Client: The target is a TetR/AcrR family transcriptional regulator from the Terrabacteria group: MGAPVVVSKVAQRREAKVASIVEAAWSLAREHGIQLVSLRHLAKEVGMQQPSLYAYFDSKNALYDAMFADGNRQLLETLDSIDLPADPRVALKTYLGAFADFAVADPARNSLLFRRVVPGFEPSAEAYAVAREALARLVSVMYAAGVTDHGDIDCLVAMTAGLIEAQLSNEPGGDRWLRHLNRMTDVLADNALERRL

The starting minibinder is: GRRRGDDDDDDEELEERGEALIEIIEELAEDSDDGTDDFDDFVEDLFDDEEQAERFLQFIKEEFGLSDDLFNAFVGALARYARRRRRR

This is the structural model for those sequences.
């Protein structure tokens, strides 16, 4: 077998193996909490020796980085699956609702992607670029709804994050806080439009 | 605090990681269905073609994101692996 075939097999199969290891890492995170995911535990879970796992992820932070990128790709897929309403205000509320539902559906994923709960972990430029794509989707519906000032965007983001945090901390699985998201979005969007006048 | 290893301990770790990488690449390159070692056949003649060797080594360095130190350890491990296969 020649070098082009070996290179092709290695590249394709490495990519598939990375994806399967990342999925196992998410399963461990959901069961034990994101901060308790370890390379040693992950190696045991996927049936690999630890030096072999090291060929794929050379540190815990490299694993978190792959999970961060993967989780943001999941968010992008969620947002891109939505058939957006024509009314920009309804589209904004639809996207923020989908984001909030995504966040509360998986507390471990929420912790890694949207909270700084892992000390010493900073996403790589590549992984962060995926997060920026997801953010760009959210910002585009804010712009379409007339919310364009950076401060007004910060307020929508902070309000959404606050409702998500309150929901996860106080009533997981319920909607006591999230049912206010549409109303609060209207308040902040209306205020943003008034301030432009 | 725990004492950190010296430079000799770091070199041993790099050698272990280089050897582990050979095993991973072999696994990824092989079809396990017939027992034929396509990777072994490839490696037997790899270092006889300098341009092919350089392209393969650069591919592995980029694909696995190897540091210079780990890459050098891998190159050494692969050369030893290749010599063992030539003696069969």
């Amino acid at each position: 077998m020649g070098a082009p075939v070996v290179v092709s097999k290695v590249a394709q199969r490495r990519e598939a193996k990375v994806a399967s290891i990342v999925e196992a890492a998410w399963s461990l995170a959901r069961e034990h909490g994101i901060q308790l995911v370890s390379l040693r535990h992950l190696a045991k879970e996927v049936g690999m020796q630890q030096p072999s796992l090291y060929a794929y992820f050379d540190s815990k932070n490299a694993l978190y980085d792959a999970m961060f990128a993967d989780g943001n790709r999941q968010l992008l897929e969620t947002l891109d699956s939505i058939d957006l309403p024509a009314d920009p205000r309804v589209a904004l509320k639809t996207y923020l609702g989908a984001f909030a539902d995504f966040a509360v559906a998986d507390p471990a994923r929420n912790s890694l992607l949207f909270r700084r709960v892992v000390p010493g972990f900073e996403p790589s430029a590549e992984a962060y670029a995926v997060a920026r794509e997801a953010l760009a989707r959210l910002v585009s519906v804010m712009y379409a709804a007339g919310v364009t000032d950076h401060g007004d965007i910060d307020c929508l983001v902070a309000m959404t994050a606050g409702l998500i945090e309150a929901q996860l901390s106080n009533e997981p699985g319920g909607d006591r806080w999230l049912r206010h998201l549409n109303r609060m979005t209207d308040v902040l969007a209306d205020n943003a439009l008034e301030r432009r006048l | 605090g725990r004492r950190r290893g010296d430079d000799d301990d770091d070199d041993e770790e790099l050698e272990e990681r280089g050897e582990a990488l050979i095993e991973i690449i072999e696994e990824l390159a092989e079809d396990s269905d017939d027992g034929t070692d396509d990777f072994d056949d490839f490696v037997e003649d790899l270092f006889d073609d300098e341009e092919q060797a350089e392209r393969f080594l650069q591919f592995i360095k980029e694909e696995f994101g190897l540091s210079d130190d780990l890459f050098n350890a891998f190159v050494g491990a692969l050369a030893r692996y290749a010599r063992r296969r030539r003696r069969r």

Where do they meet?

Consultant: Along the target's N-terminal stretch, Met1 to Arg14, which is largely helical and nonpolar until Lys9, Arg13 and Arg14, and at a patch spanning Pro51 to Tyr56. Every structure and binding effect here comes from computation, not experiment.

Client: In the binder's third helix, Phe59 rests against target Val7, Val10 and Ala11. Real talk, is p.Phe59Tyr bad news for predicted binding?

Consultant: Yes, predicted binding suffers badly. Tyr59 keeps both valines, but it and binder Glu63 lose target Ala11. The added hydroxyl probably fits poorly against this nonpolar surface.

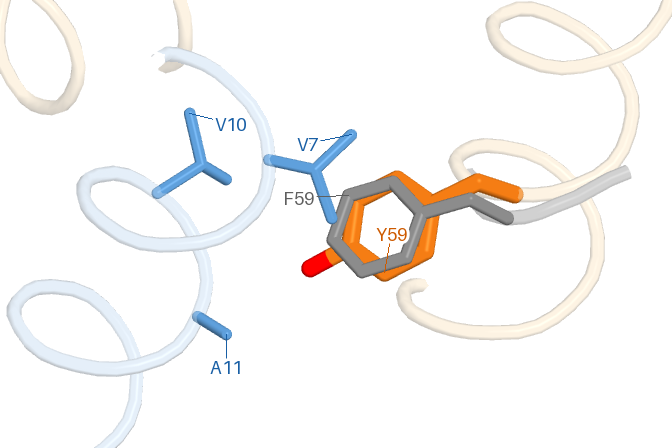
p.Phe59Tyr beside target Val7, Val10 and Ala11, with the old side chain gray, the new one orange and target residues blue. The close-ups each come from a single predicted structure, whose polar contacts are dashed; only those that persist from model to model count as bonds in the text.

Client: Binder Glu30, in a loop, has a backbone hydrogen bond with target Arg13. Is the p.Glu30Thr variant predicted to bind less well than the starting design?

Consultant: No, it is predicted to bind better, and becomes the working design. Thr30 keeps the same bond, so contacts don't explain the gain. Perhaps a shorter, uncharged side chain suits this acidic loop.

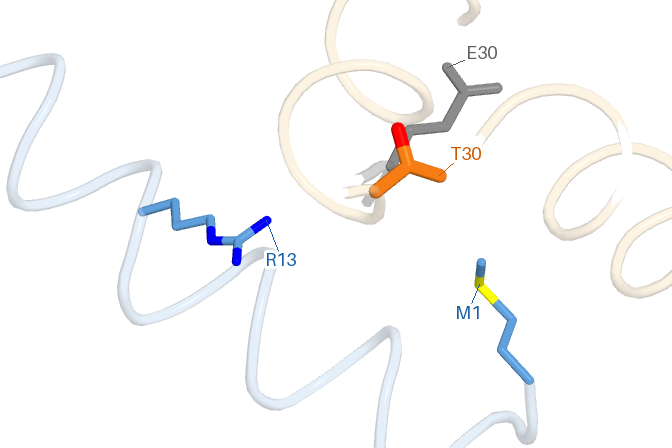
p.Glu30Thr with target Met1 and Arg13.

Client: Binder Glu13, in the first helix, has no lasting target contact. Does p.Glu13Ile make the modelled binder stickier?

Consultant: No, it is predicted to be about equally sticky, so Glu13 stays. Ile13 finds no steady partner either, although binder Glu16 settles against target Pro51.

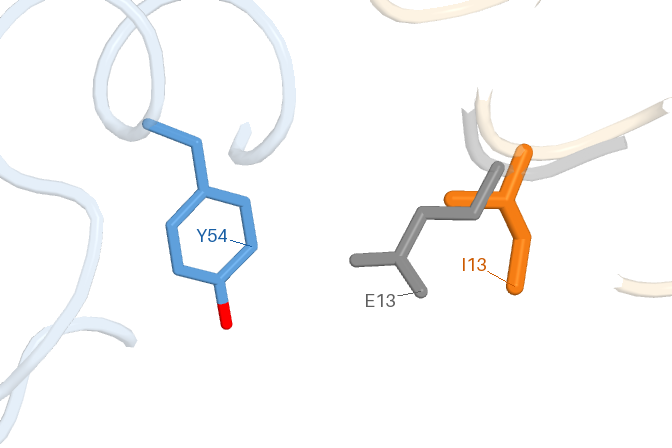
p.Glu13Ile with target Tyr54.

Client: In the working design, binder Glu16 only grazes target Pro51. Is p.Glu16Lys bad news?

Consultant: No, the prediction is neutral, and we keep Glu16. Lysine grazes Pro51 too; with no charged partner there, reversing the charge probably matters little.

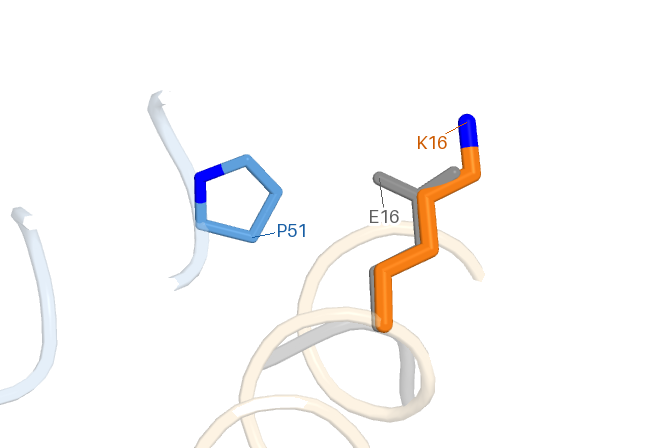
p.Glu16Lys near target Pro51.

Client: Further along that helix, Ile24 lies against target Ser52 and Tyr56. Do you expect p.Ile24Val to bind less well than the working design?

Consultant: No, predicted binding improves, and Val24 joins Thr30 in the working design. Valine keeps both contacts and adds target Ala55. Being one carbon smaller may let it nestle closer while staying hydrophobic.

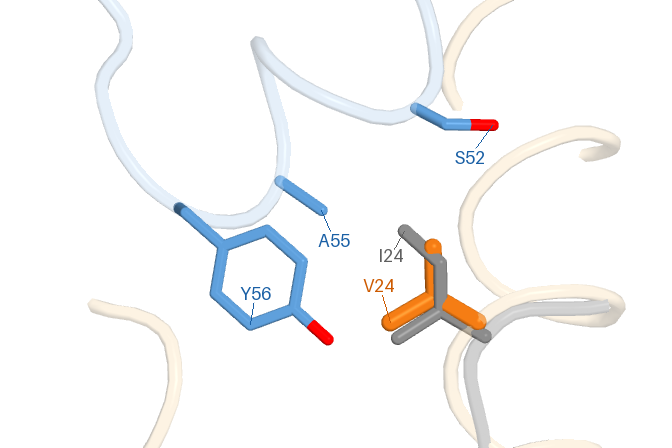
p.Ile24Val against target Ser52, Ala55 and Tyr56.

Client: Asp69, in the binder's fourth helix, makes no steady target contact. Does p.Asp69Arg make the binder stickier in the model?

Consultant: No, predicted stickiness is about the same, so Asp69 remains. Arginine also stays clear of the target, which likely explains the indifference.

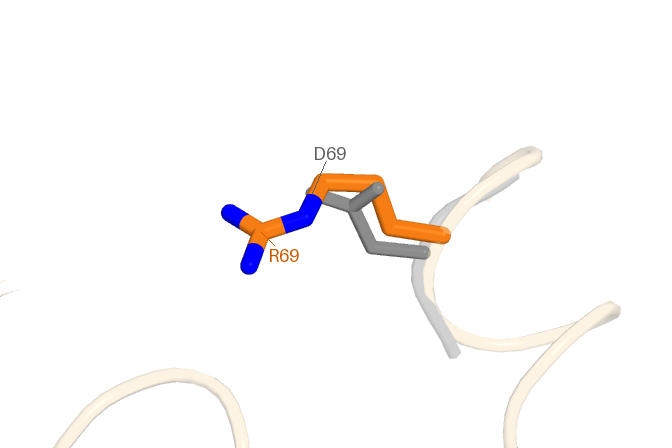
p.Asp69Arg, with no target residue close enough to draw.

Client: Thr36, in the binder's second helix, also lacks a regular partner on the target. Does p.Thr36Arg spell trouble?

Consultant: No, it is computed to be neutral, and we leave it out. Even arginine's long side chain finds no lasting contact from here.

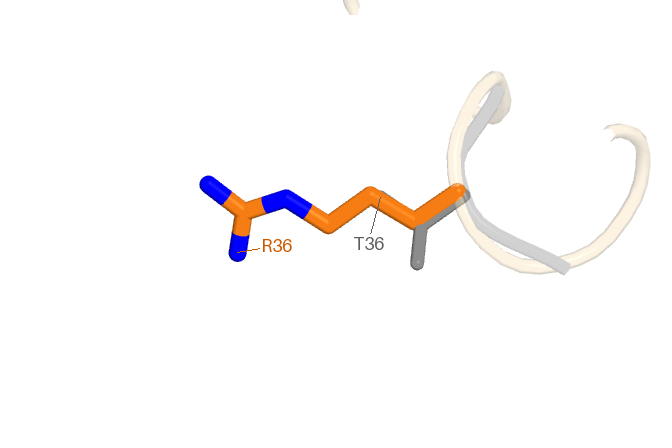
p.Thr36Arg, with no target residue near enough to show.

Client: Binder Glu63, in the third helix, touches target Ala11 and Arg14, making both a salt bridge and a backbone hydrogen bond with the arginine. Is p.Glu63Val predicted to bind less well?

Consultant: Yes, less well in the model, so Glu63 stays. Valine merely brushes Arg14, with both bonds and the Ala11 contact gone. It presumably lacks the reach and negative charge that suit this arginine.

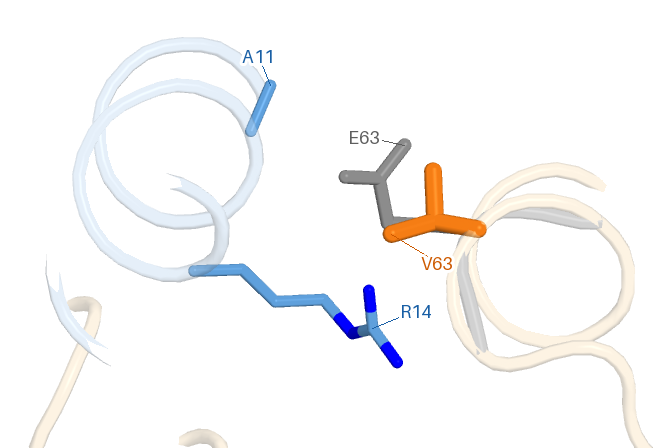
p.Glu63Val beside target Ala11 and Arg14.

Client: Gly1, at the binder's tip, holds no steady target contact. Is p.Gly1Ser expected to make it stickier?

Consultant: No, about equally sticky by prediction, and Gly1 is retained. Serine gains no contact, so this end seems to contribute little.

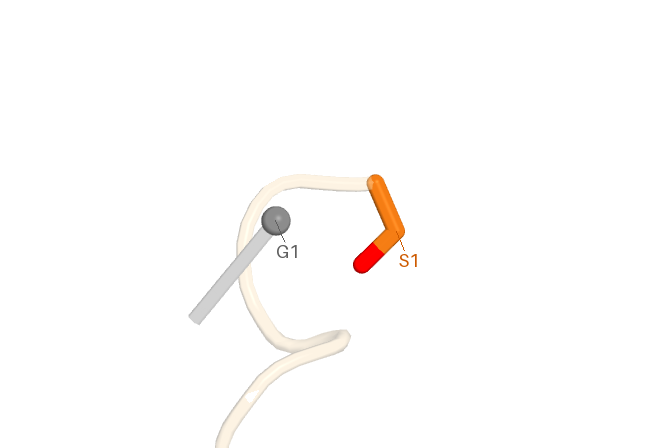
p.Gly1Ser, with the old binder laid onto the new pose and no target residue close enough to draw.

Client: Back to binder Phe59, against target Val7, Val10 and Ala11. Real talk, is p.Phe59Ala bad news?

Consultant: No, predicted binding is about level, and Phe59 stays. Alanine keeps only Val7, while binder Phe56 picks up target Ala3, perhaps compensating. The ring appears dispensable, suggesting that tyrosine's problem is its extra bulk or polarity rather than a lost contact.

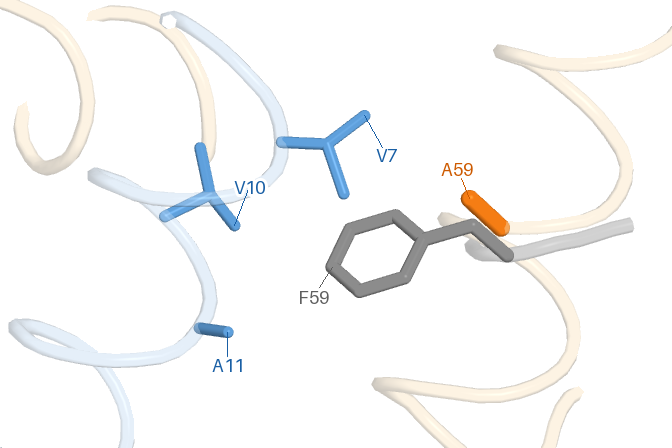
p.Phe59Ala with target Val7, Val10 and Ala11.

Client: Leu28, in the binder's first helix, sits against target Val10, Arg13 and Arg14, with a backbone hydrogen bond to Arg13. Does the p.Leu28Val variant bind less well in the model?

Consultant: Yes, predicted binding is far weaker, so we keep Leu28. Valine retains Val10 and the hydrogen bond but no longer packs against either arginine, and binder Glu63 loses target Ala11. A new salt bridge from binder Glu27 to target Lys17 doesn't make up for it. Leucine's length is probably needed to reach the arginines' hydrocarbon stems.

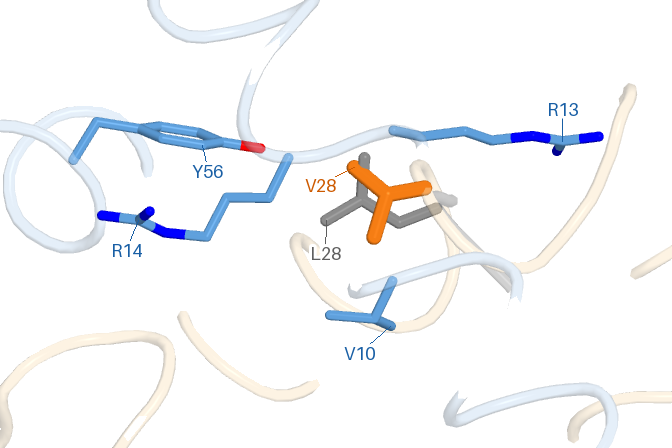
p.Leu28Val among target Val10, Arg13, Arg14 and Tyr56.

Client: Phe39, in the binder's second helix, just skims target Met1. Does p.Phe39Asn make the modelled binder stickier?

Consultant: No, it is predicted to be much less sticky, and is dropped. Asn39 lightly touches target Met1 and Val6, but binder Phe42 loses target Gly2 and binder Phe56 loses target Val6. Phe39 may brace those neighboring rings in a way a small polar residue cannot.

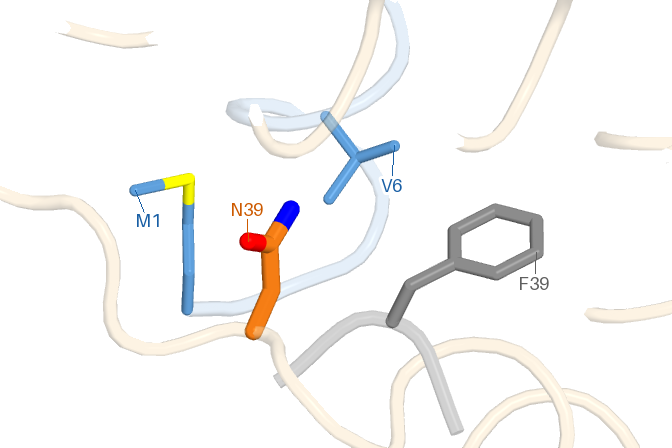
p.Phe39Asn near target Met1 and Val6, with the old binder laid onto the new pose.

Client: In the current working design, binder Glu16 rests against target Pro51. Is p.Glu16Thr bad news for binding?

Consultant: No, neutral news in the prediction, so Glu16 stays. Threonine maintains the contact, which apparently needs neither a long side chain nor a charge.

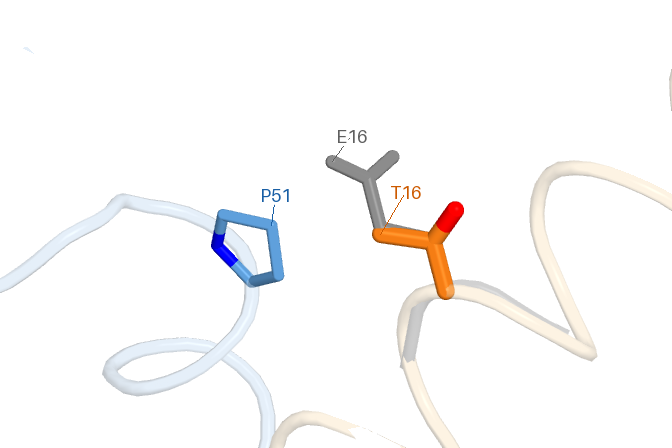
p.Glu16Thr beside target Pro51.

Client: And p.Glu16Gln, at that same contact with target Pro51? Is it expected to bind less well?

Consultant: No, just as well in the model, and it isn't adopted. Glutamine touches Pro51 only faintly. With lysine and threonine also neutral, this looks like a tolerant edge position.

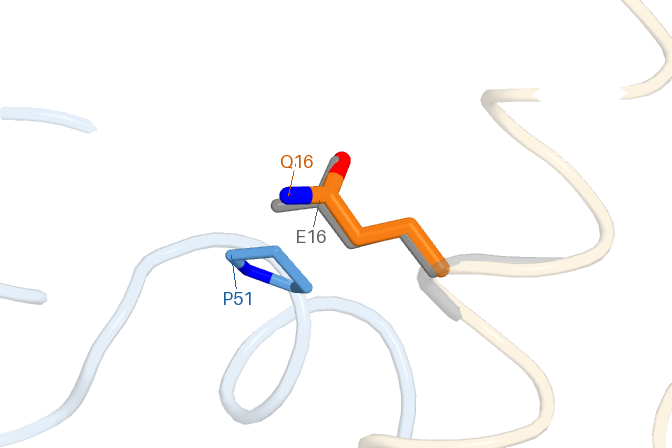
p.Glu16Gln near target Pro51.

Client: Phe42, in the binder's second helix, covers target Met1, Gly2, Ala3 and Val6. Does p.Phe42Val make it stickier?

Consultant: No, it is predicted to be less sticky, so Phe42 remains. Valine keeps only Ala3 and Val6, and binder Phe56 loses target Val6, although binder Asp38 gains a salt bridge with target Lys9. The broad ring probably covers this end of the target better.

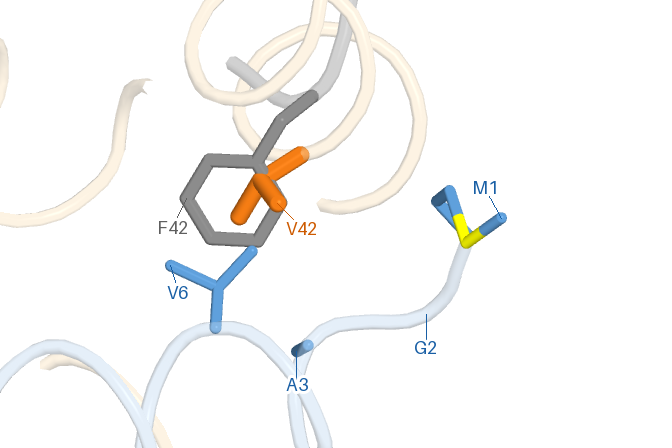
p.Phe42Val with target Met1, Gly2, Ala3 and Val6.

Client: Which design comes out best overall?

Consultant: The one carrying p.Glu30Thr/p.Ile24Val, predicted to bind far better than the start, with a confidently modelled interface: GRRRGDDDDDDEELEERGEALIEVIEELATDSDDGTDDFDDFVEDLFDDEEQAERFLQFIKEEFGLSDDLFNAFVGALARYARRRRRR

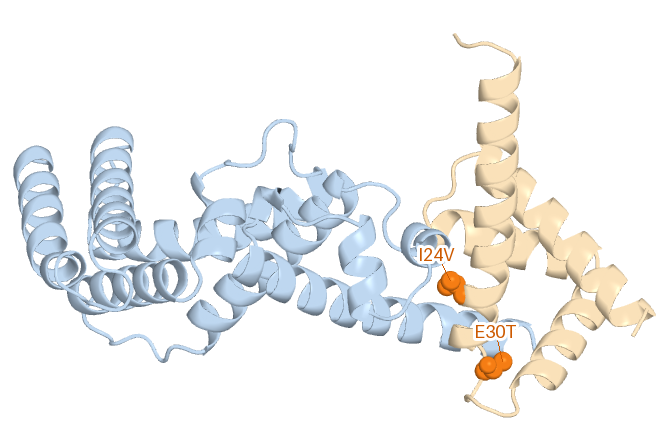
The final complex, with the target pale blue, the binder pale orange and the side chains changed from the start as orange spheres.

Client: So what does this target want from a binder?

Consultant: The predictions favor hydrophobic cover for its N-terminal helix, with acids facing its basic residues. On the binder, that means leucine's reach at 28, a large ring at 42 supported by Phe39, and glutamate at 63 for target Arg14. Compact valine is favored at 24, against target Ser52, Ala55 and Tyr56, as is threonine at 30. Binder Phe56 and Phe64 add nonpolar contacts, and Asp31 pairs with target Lys9 and Arg13, though no variant tests them.

Binder position 59 accepts phenylalanine or alanine, and the changes tried at 1, 13, 16, 36 and 69 matter little. The predictions argue against tyrosine at 59, asparagine at 39, and shortening 28, 42 or 63 to valine.